Shaping a minibinder against a Nostocaceae DUF6888 protein

The starting design is a helical minibinder of 76 residues, set against a DUF6888 domain-containing protein from Nostocaceae.

Starting design: MSEEEKDIKKLSPKGRRIKLEIKVVLANDFNKNSEIAKELRKIFEEELNEIVKSGSEEELEELLEEVEEVAEEVLQ

Target: MMYFIPVHTALVFMYPHPNIPTQEQALKFFLVCVDLSNLLLTIELVRLDARTNQIYILASKDIEILIYPNGYVRIL

Here is the predicted structure of the unmutated complex.
């Protein structure tokens, strides 16, 4: 009767793992958005790519920005 | 309209992109803990702000080249 299932095992089965940014990515995303706003540039699109876990930002129609999981920022 | 907003509006969309590129390089390459890197970042940020006040996109391009060269040399 009773028996218990280890909590960490049950959590793995019951909760899917959403794609979320790393802490470095989240910080850099905030800072990039502040920079874009201070430059009067419009954020058109923001996505977190599930395959690469990179943040993609399209600003003012033609500025493409990637934020890598380690927080490195690249303008394409 | 704030003073910063007026300065930014002197720049074309290309000029705003160049300013963003400089800020990204400074954030990526000068984010190390060395005192030299912190001092160089401060100097370049001050120069960037002065160039934006004049609205000179040629000086922005020259500054971007200088920042990239220093980042490659000092922070590798």
């Amino acid at each position: 009767m009773m028996y218990f299932i280890p909590v960490h095992t049950a959590l793995v089965f019951m909760y899917p793992h959403p794609n979320i940014p790393t802490q470095e990515q989240a910080l850099k995303f905030f800072l990039v958005c502040v920079d874009l706003s201070n430059l009067l540039l419009t954020i058109e699109l923001v996505r977190l790519d599930a395959r690469t876990n990179q943040i993609y930002i399209l600003a003012s129609k033609d500025i493409e920005i990637l934020i890598y999981p380690n927080g490195y920022v690249r303008i394409l | 309209m704030s003073e910063e907003e007026k300065d930014i509006k002197k720049l074309s969309p290309k000029g705003r992109r160049i300013k963003l590129e400089i800020k990204v390089v400074l954030a990526n390459d000068f984010n190390k803990n060395s005192e030299i890197a912190k001092e160089l970042r401060k100097i370049f940020e001050e120069e960037l702000n002065e160039i934006v006040k004049s609205g000179s996109e040629e000086e922005l391009e020259e500054l971007l080249e200088e920042v990239e060269e220093v980042a490659e040399e000092v922070l590798q």

From the binder's first helix, Ile8 rests on target Leu39 and Leu40, and Lys9 on the latter. Along the second, Arg16 meets target Leu41, Lys19 target Leu39, and Lys23 target Asp35. Leu20 lies against target Leu36, Leu39 and Ile75, Glu21 against target Ile75, and Val24 against target Val73 and Ile75. Arg17 hydrogen-bonds to the backbone of target Leu76, while Asn28 touches target Tyr72 and Val73 and hydrogen-bonds to the valine's backbone.

All structures and outcomes here are computed predictions, untested by experiment. Residues belong to the binder unless marked as the target's.

Problem: What does methionine in place of Asn28 do?

Solution: The variant is a far poorer predicted binder. Methionine still touches target Tyr72 and Val73 and adds target Lys28, but the backbone hydrogen bond disappears. Extra packing apparently cannot stand in for asparagine's amide.

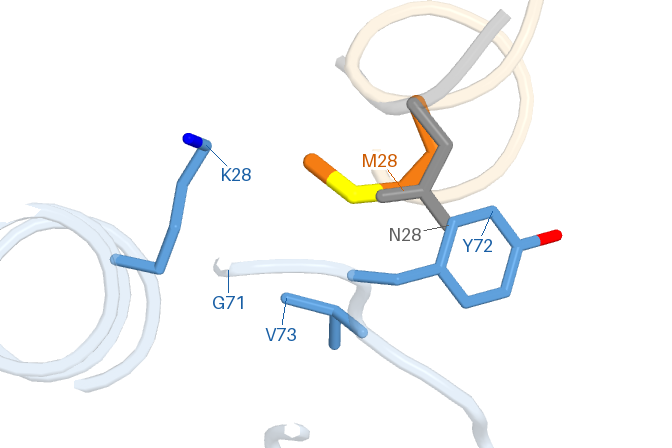
Methionine (orange) in place of Asn28 (gray), with target Lys28, Tyr72 and Val73 (blue). Each close-up shows one of several predicted models, with close polar atoms joined by dashes; some don't hold up in repeat predictions, and the text doesn't count them.

Problem: What follows from alanine in place of Arg16 and phenylalanine in place of Leu20?

Solution: The modelled interface deteriorates sharply. Alanine keeps target Leu41 and adds target Leu39, while phenylalanine extends leucine's contacts to target Val32, Asp35 and Ile65. The ring may fit badly, or arginine may be missed; the effects cannot be separated.

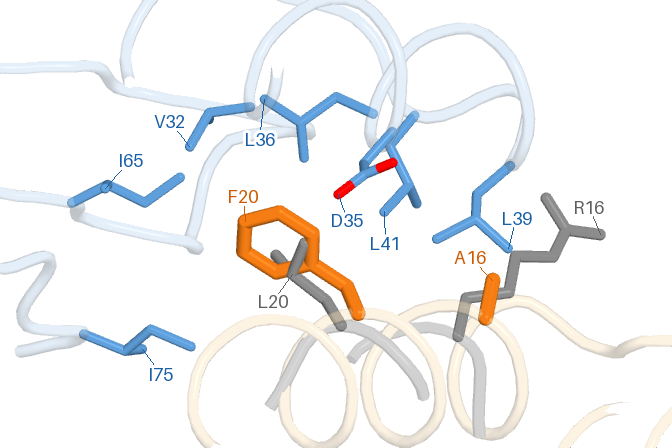
Alanine in place of Arg16 and phenylalanine in place of Leu20, with target Leu36, Leu39, Leu41 and Ile75.

Problem: How does lysine in place of Asn28 fare?

Solution: The predicted effect is strongly negative. Lysine retains target Tyr72 but loses both packing and hydrogen bonding with target Val73. It can donate hydrogen bonds, but is probably too long for this one.

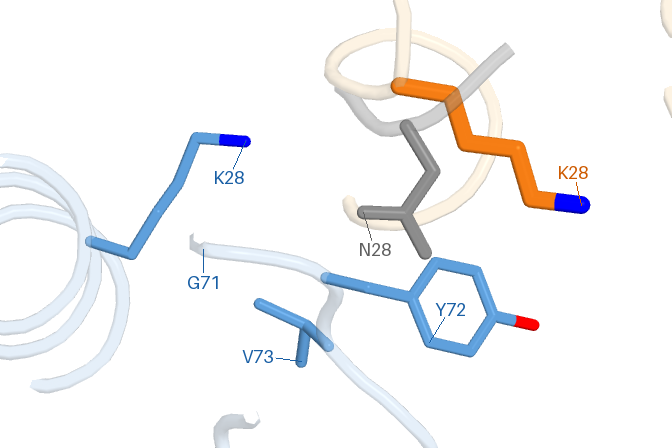
Lysine in place of Asn28, with target Lys28, Tyr72 and Val73.

Problem: What about phenylalanine in place of Glu21?

Solution: This is a much poorer predicted binder. Glutamate lies against target Ile75, which might seem to invite a hydrophobic ring, yet the variant cannot be reliably placed on the target, leaving the cause unclear.

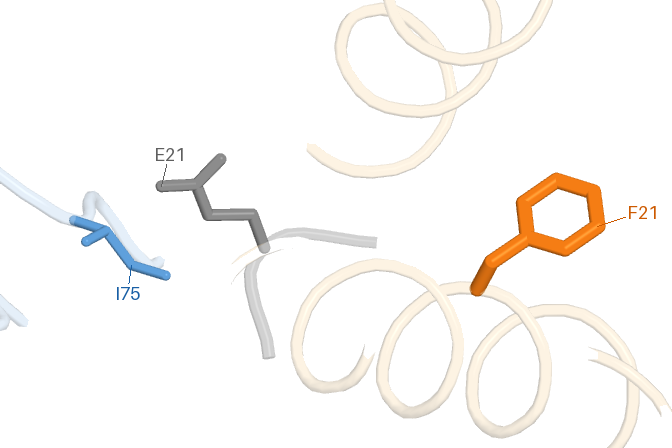
Phenylalanine in place of Glu21, overlaid on the earlier pose beside target Ile75.

Problem: What comes of valine in place of Ile8 and threonine in place of Val24?

Solution: The predicted effect is neutral. Valine keeps target Leu39 and Leu40, and threonine keeps target Val73 and Ile75. Both branch near the backbone, like the originals, which may preserve the fit. The starting sequence remains the working design.

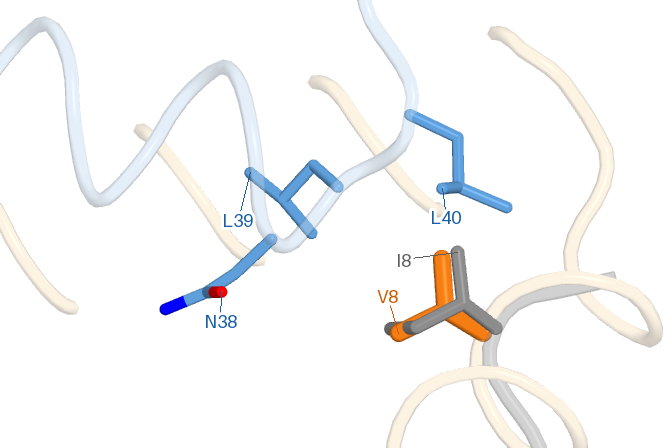
Valine in place of Ile8, with target Asn38, Leu39 and Leu40.

Problem: What happens with glutamine in place of Glu5, in the first helix?

Solution: The modelled interface improves, and this becomes the working design. Either side chain only grazes target Leu40, so contacts do not explain the gain. Removing a negative charge while keeping the shape may help.

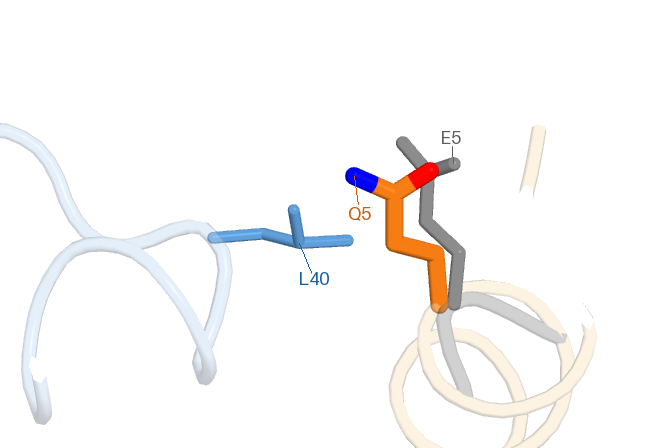
Glutamine in place of Glu5, with target Leu40.

Problem: How do serine in place of Asn31 and alanine in place of Glu35 fare?

Solution: Predicted binding is essentially unchanged, and neither is kept. These positions, in a loop and the third helix respectively, make no lasting target contact before or after.

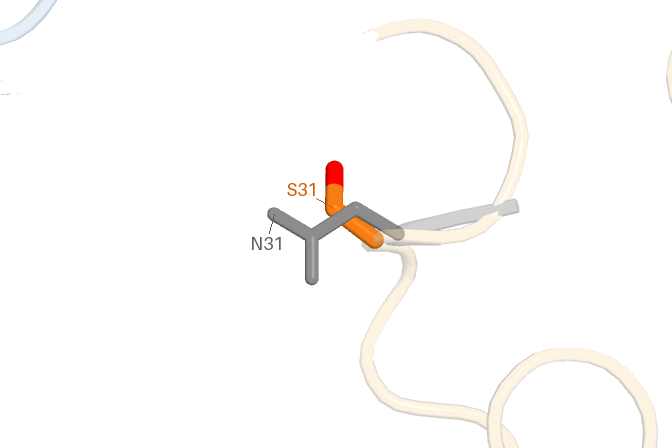
Serine in place of Asn31, with no target residue nearby.

Problem: What does tyrosine in place of Glu4, in the first helix, do?

Solution: The variant is a poorer predicted binder. Glutamate has no stable partner, whereas tyrosine leans on target Asn38 and hydrogen-bonds to its backbone. These gains do not explain the decline; perhaps glutamate better supports the start of the helix.

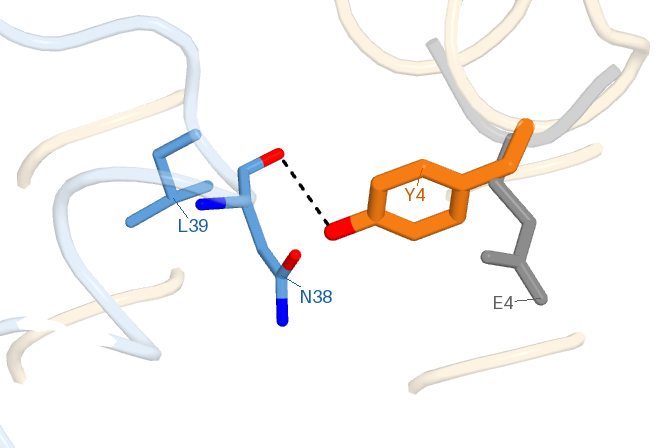
Tyrosine in place of Glu4, with target Asn38 and Leu39.

Problem: What if tyrosine in place of Glu4 comes with arginine in place of Lys23?

Solution: The modelled interface is level with the working design, which stays. Tyrosine again engages target Asn38, and arginine adds a salt bridge to lysine's packing against target Asp35. Since tyrosine alone is unfavorable, arginine seems to offset it, plausibly through that charge pairing.

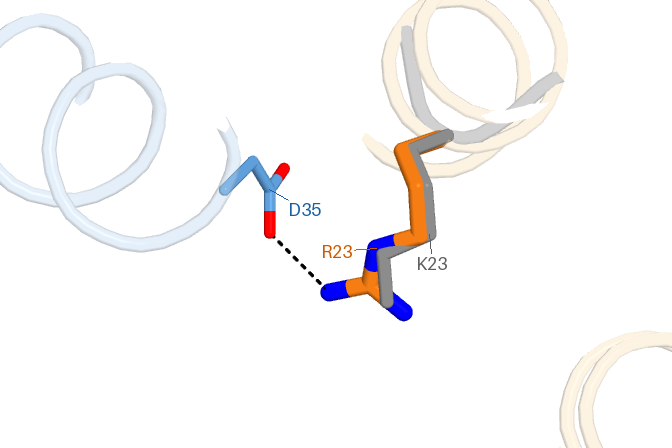
Arginine in place of Lys23, with target Asp35.

Problem: What about serine in place of Ala27, in the second helix?

Solution: The predicted effect is negligible, so alanine stays. It merely brushes target Lys28, whereas serine forms a hydrogen bond there, perhaps worth little more than bonding to water.

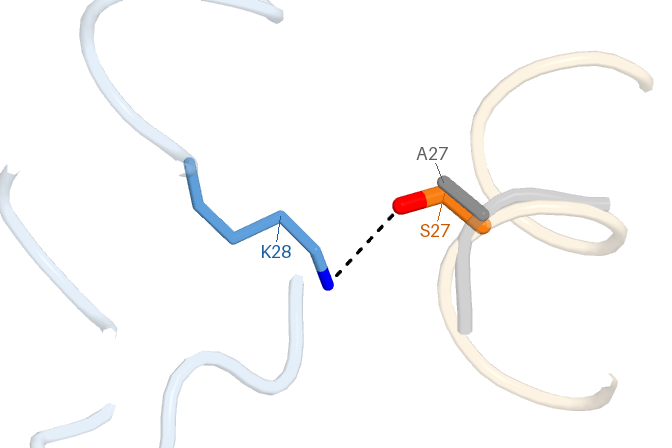
Serine in place of Ala27, with target Lys28.

Problem: What follows from phenylalanine in place of Glu66 and lysine in place of Glu68, in the fourth helix?

Solution: The predicted effect is severely negative. Neither glutamate holds a target contact, yet the variant has no dependable placement. The added ring or reversed charge might disturb the binder itself.

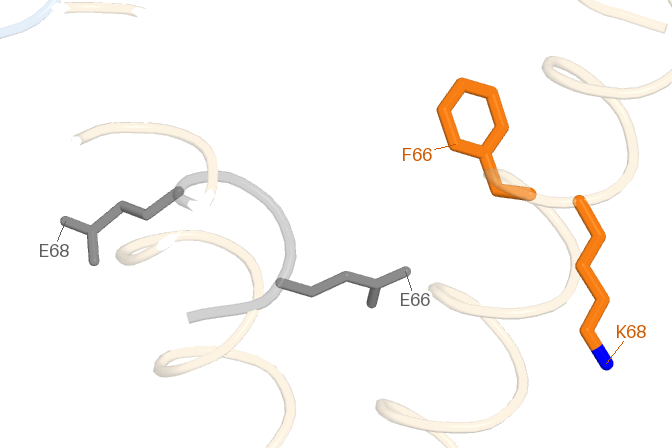
Phenylalanine in place of Glu66 and lysine in place of Glu68, overlaid on the earlier pose, with no target residue nearby.

Problem: How does valine in place of Asn28 fare?

Solution: It gives a far poorer predicted binder, with an uncertain position on the target. Valine's side chain cannot hydrogen-bond to the backbone of target Val73, so an anchor is probably lost.

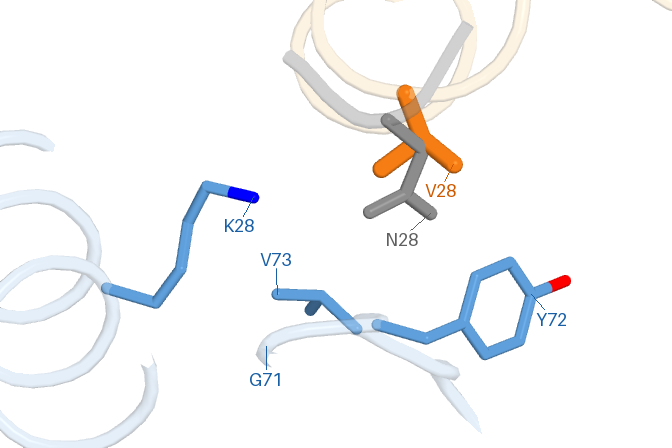
Valine in place of Asn28, with target Lys28, Tyr72 and Val73.

Problem: What comes of tryptophan in place of Arg16 and isoleucine in place of Lys19?

Solution: The modelled interface deteriorates. The positions still meet target Leu41 and Leu39 respectively, but their surroundings shift. Ile8 loses target Leu40, Gln5 settles against it and bonds to the backbone of target Ser37, and Leu20 reaches target Ile63. Added bulk or lost positive charge could be responsible, at either position.

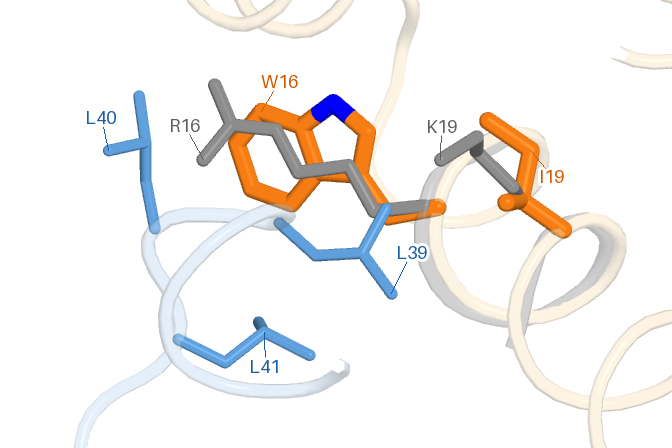
Tryptophan in place of Arg16 and isoleucine in place of Lys19, with target Leu39, Leu40 and Leu41.

Problem: What happens with leucine in place of Ile8 and phenylalanine in place of Asn28?

Solution: The variant is a much poorer predicted binder. No trustworthy arrangement emerges, so new contacts cannot be read. Losing the amide that bonds to target Val73 fits the earlier results, though leucine may contribute.

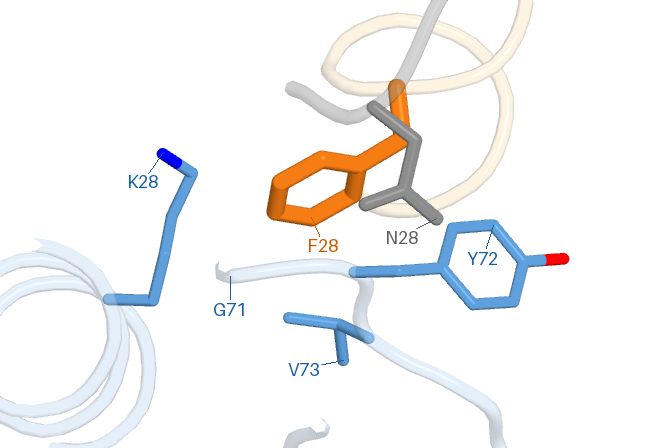
Phenylalanine in place of Asn28, with target Lys28, Tyr72 and Val73.

Problem: What about tyrosine in place of Asp7 and lysine in place of Arg16?

Solution: The modelled interface deteriorates greatly. Position 7, in the first helix, has no persistent target contact either way, while lysine keeps target Leu41 and gains a hydrogen bond to the backbone of target Leu39. The contacts leave the loss unexplained.

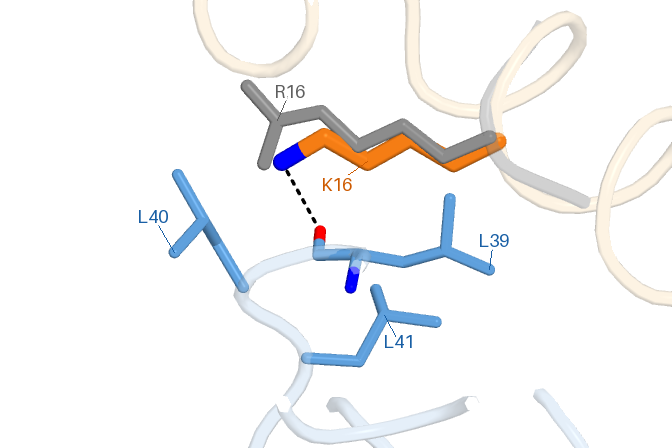
Lysine in place of Arg16, with target Leu39, Leu40 and Leu41.

Problem: How do valine in place of Lys19 and leucine in place of Glu45 fare?

Solution: The variant is a better predicted binder, and both replacements enter the working design. Valine, like lysine, rests on target Leu39, and a compact nonpolar group may suit that leucine better. Position 45, in the third helix, makes no regular target contact in either form, but could contribute indirectly.

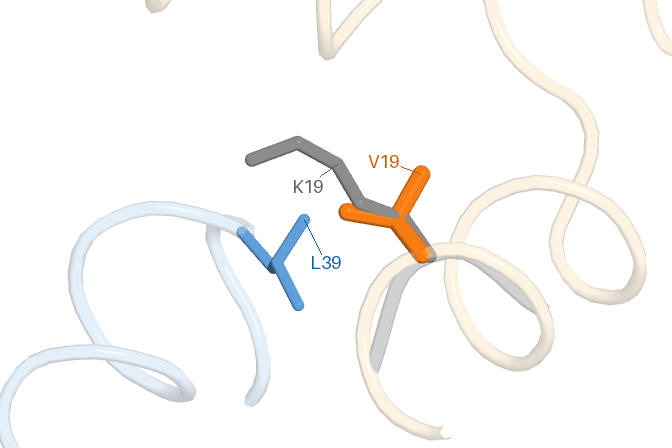
Valine in place of Lys19, with target Leu39.

Problem: What does alanine in place of Val24 do?

Solution: The modelled interface holds steady, and valine is retained. Alanine still reaches target Val73 and Ile75, suggesting that a methyl group is enough here.

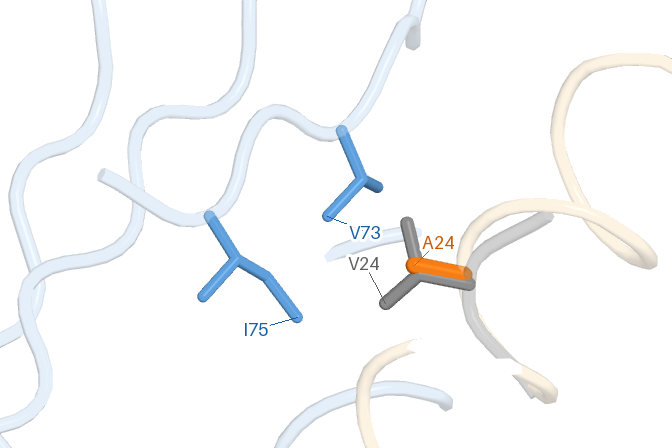
Alanine in place of Val24, with target Val73 and Ile75.

Problem: What happens with alanine in place of Lys9?

Solution: The predicted effect is neutral, and lysine stays. Its long chain lies against target Leu40, which alanine scarcely reaches, so that contact seems dispensable.

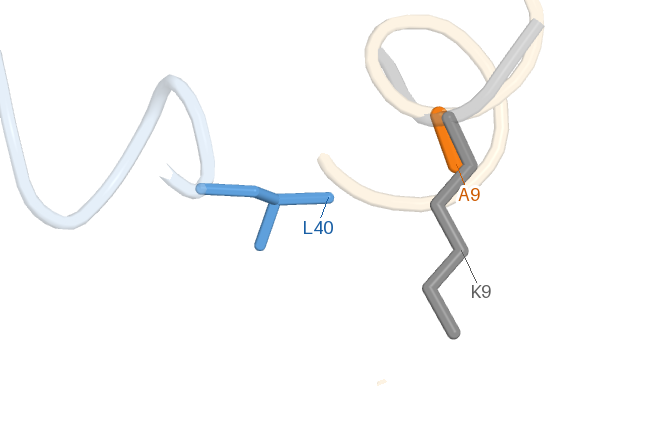
Alanine in place of Lys9, with target Leu40.

Problem: What follows from methionine in place of Leu20 and glycine in place of Asn28?

Solution: The predicted effect is strongly negative. Glycine loses the backbone hydrogen bond and only skims target Tyr72 and Val73, while methionine trades target Ile75 for target Asp35 and Leu41. Arg17 leaves target Leu76 to touch target Ile63 and form a salt bridge with target Asp62, and Val24 gains target Ile65. The helix may have slipped, through either replacement or both.

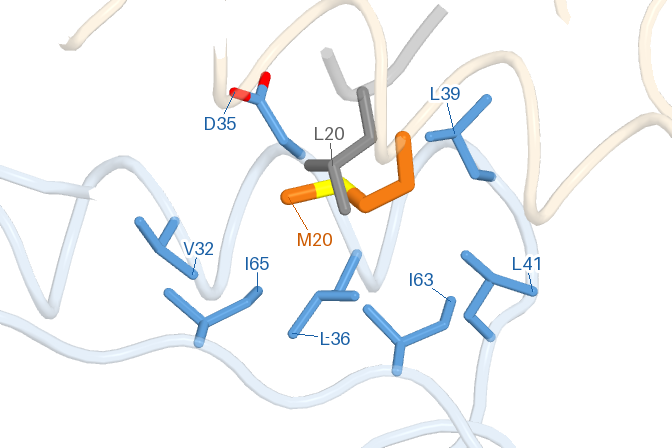
Methionine in place of Leu20, with target Asp35, Leu36, Leu39 and Leu41.

The best design overall carries glutamine in place of Glu5, valine in place of Lys19 and leucine in place of Glu45. It is a far better predicted binder than the start, with a confidently modelled interface in which Gln5 rests on target Leu40 and Lys23 forms a salt bridge with target Asp35.

Final design: MSEEQKDIKKLSPKGRRIVLEIKVVLANDFNKNSEIAKELRKIFLEELNEIVKSGSEEELEELLEEVEEVAEEVLQ

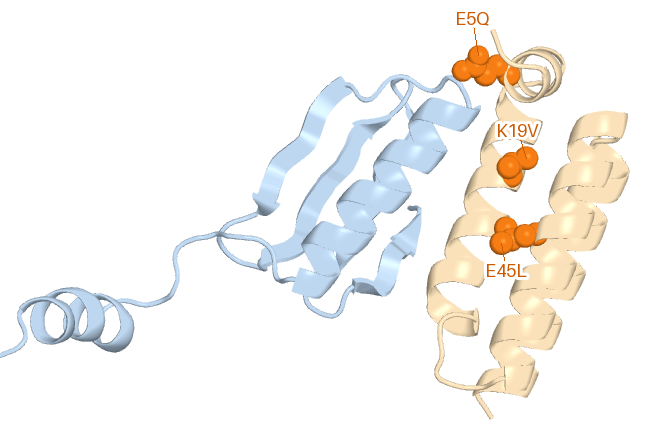
The final complex, with the target pale blue, the binder pale orange and side chains that differ from the start as orange spheres.

The predictions favor a binder that covers the target's leucine-rich patch and hydrogen-bonds to its backbone through Asn28 and Arg17. Asparagine's short amide at 28 is the clearest preference, since every variant lacking it is a far poorer predicted binder. They also favor leucine at 20 and valine at 19, although both positions change only in paired replacements, along with neutral glutamine at 5 and a positive side chain at 23 facing target Asp35. Position 8 accepts isoleucine or valine, position 24 accepts small side chains, and position 9 tolerates alanine.

The predictions argue against phenylalanine at 21 and tyrosine alone at 4, and, on paired evidence only, against replacing Arg16, Asp7, Glu66 or Glu68. Extra contacts are an unreliable guide here, as several variants gain them while predicted binding falls.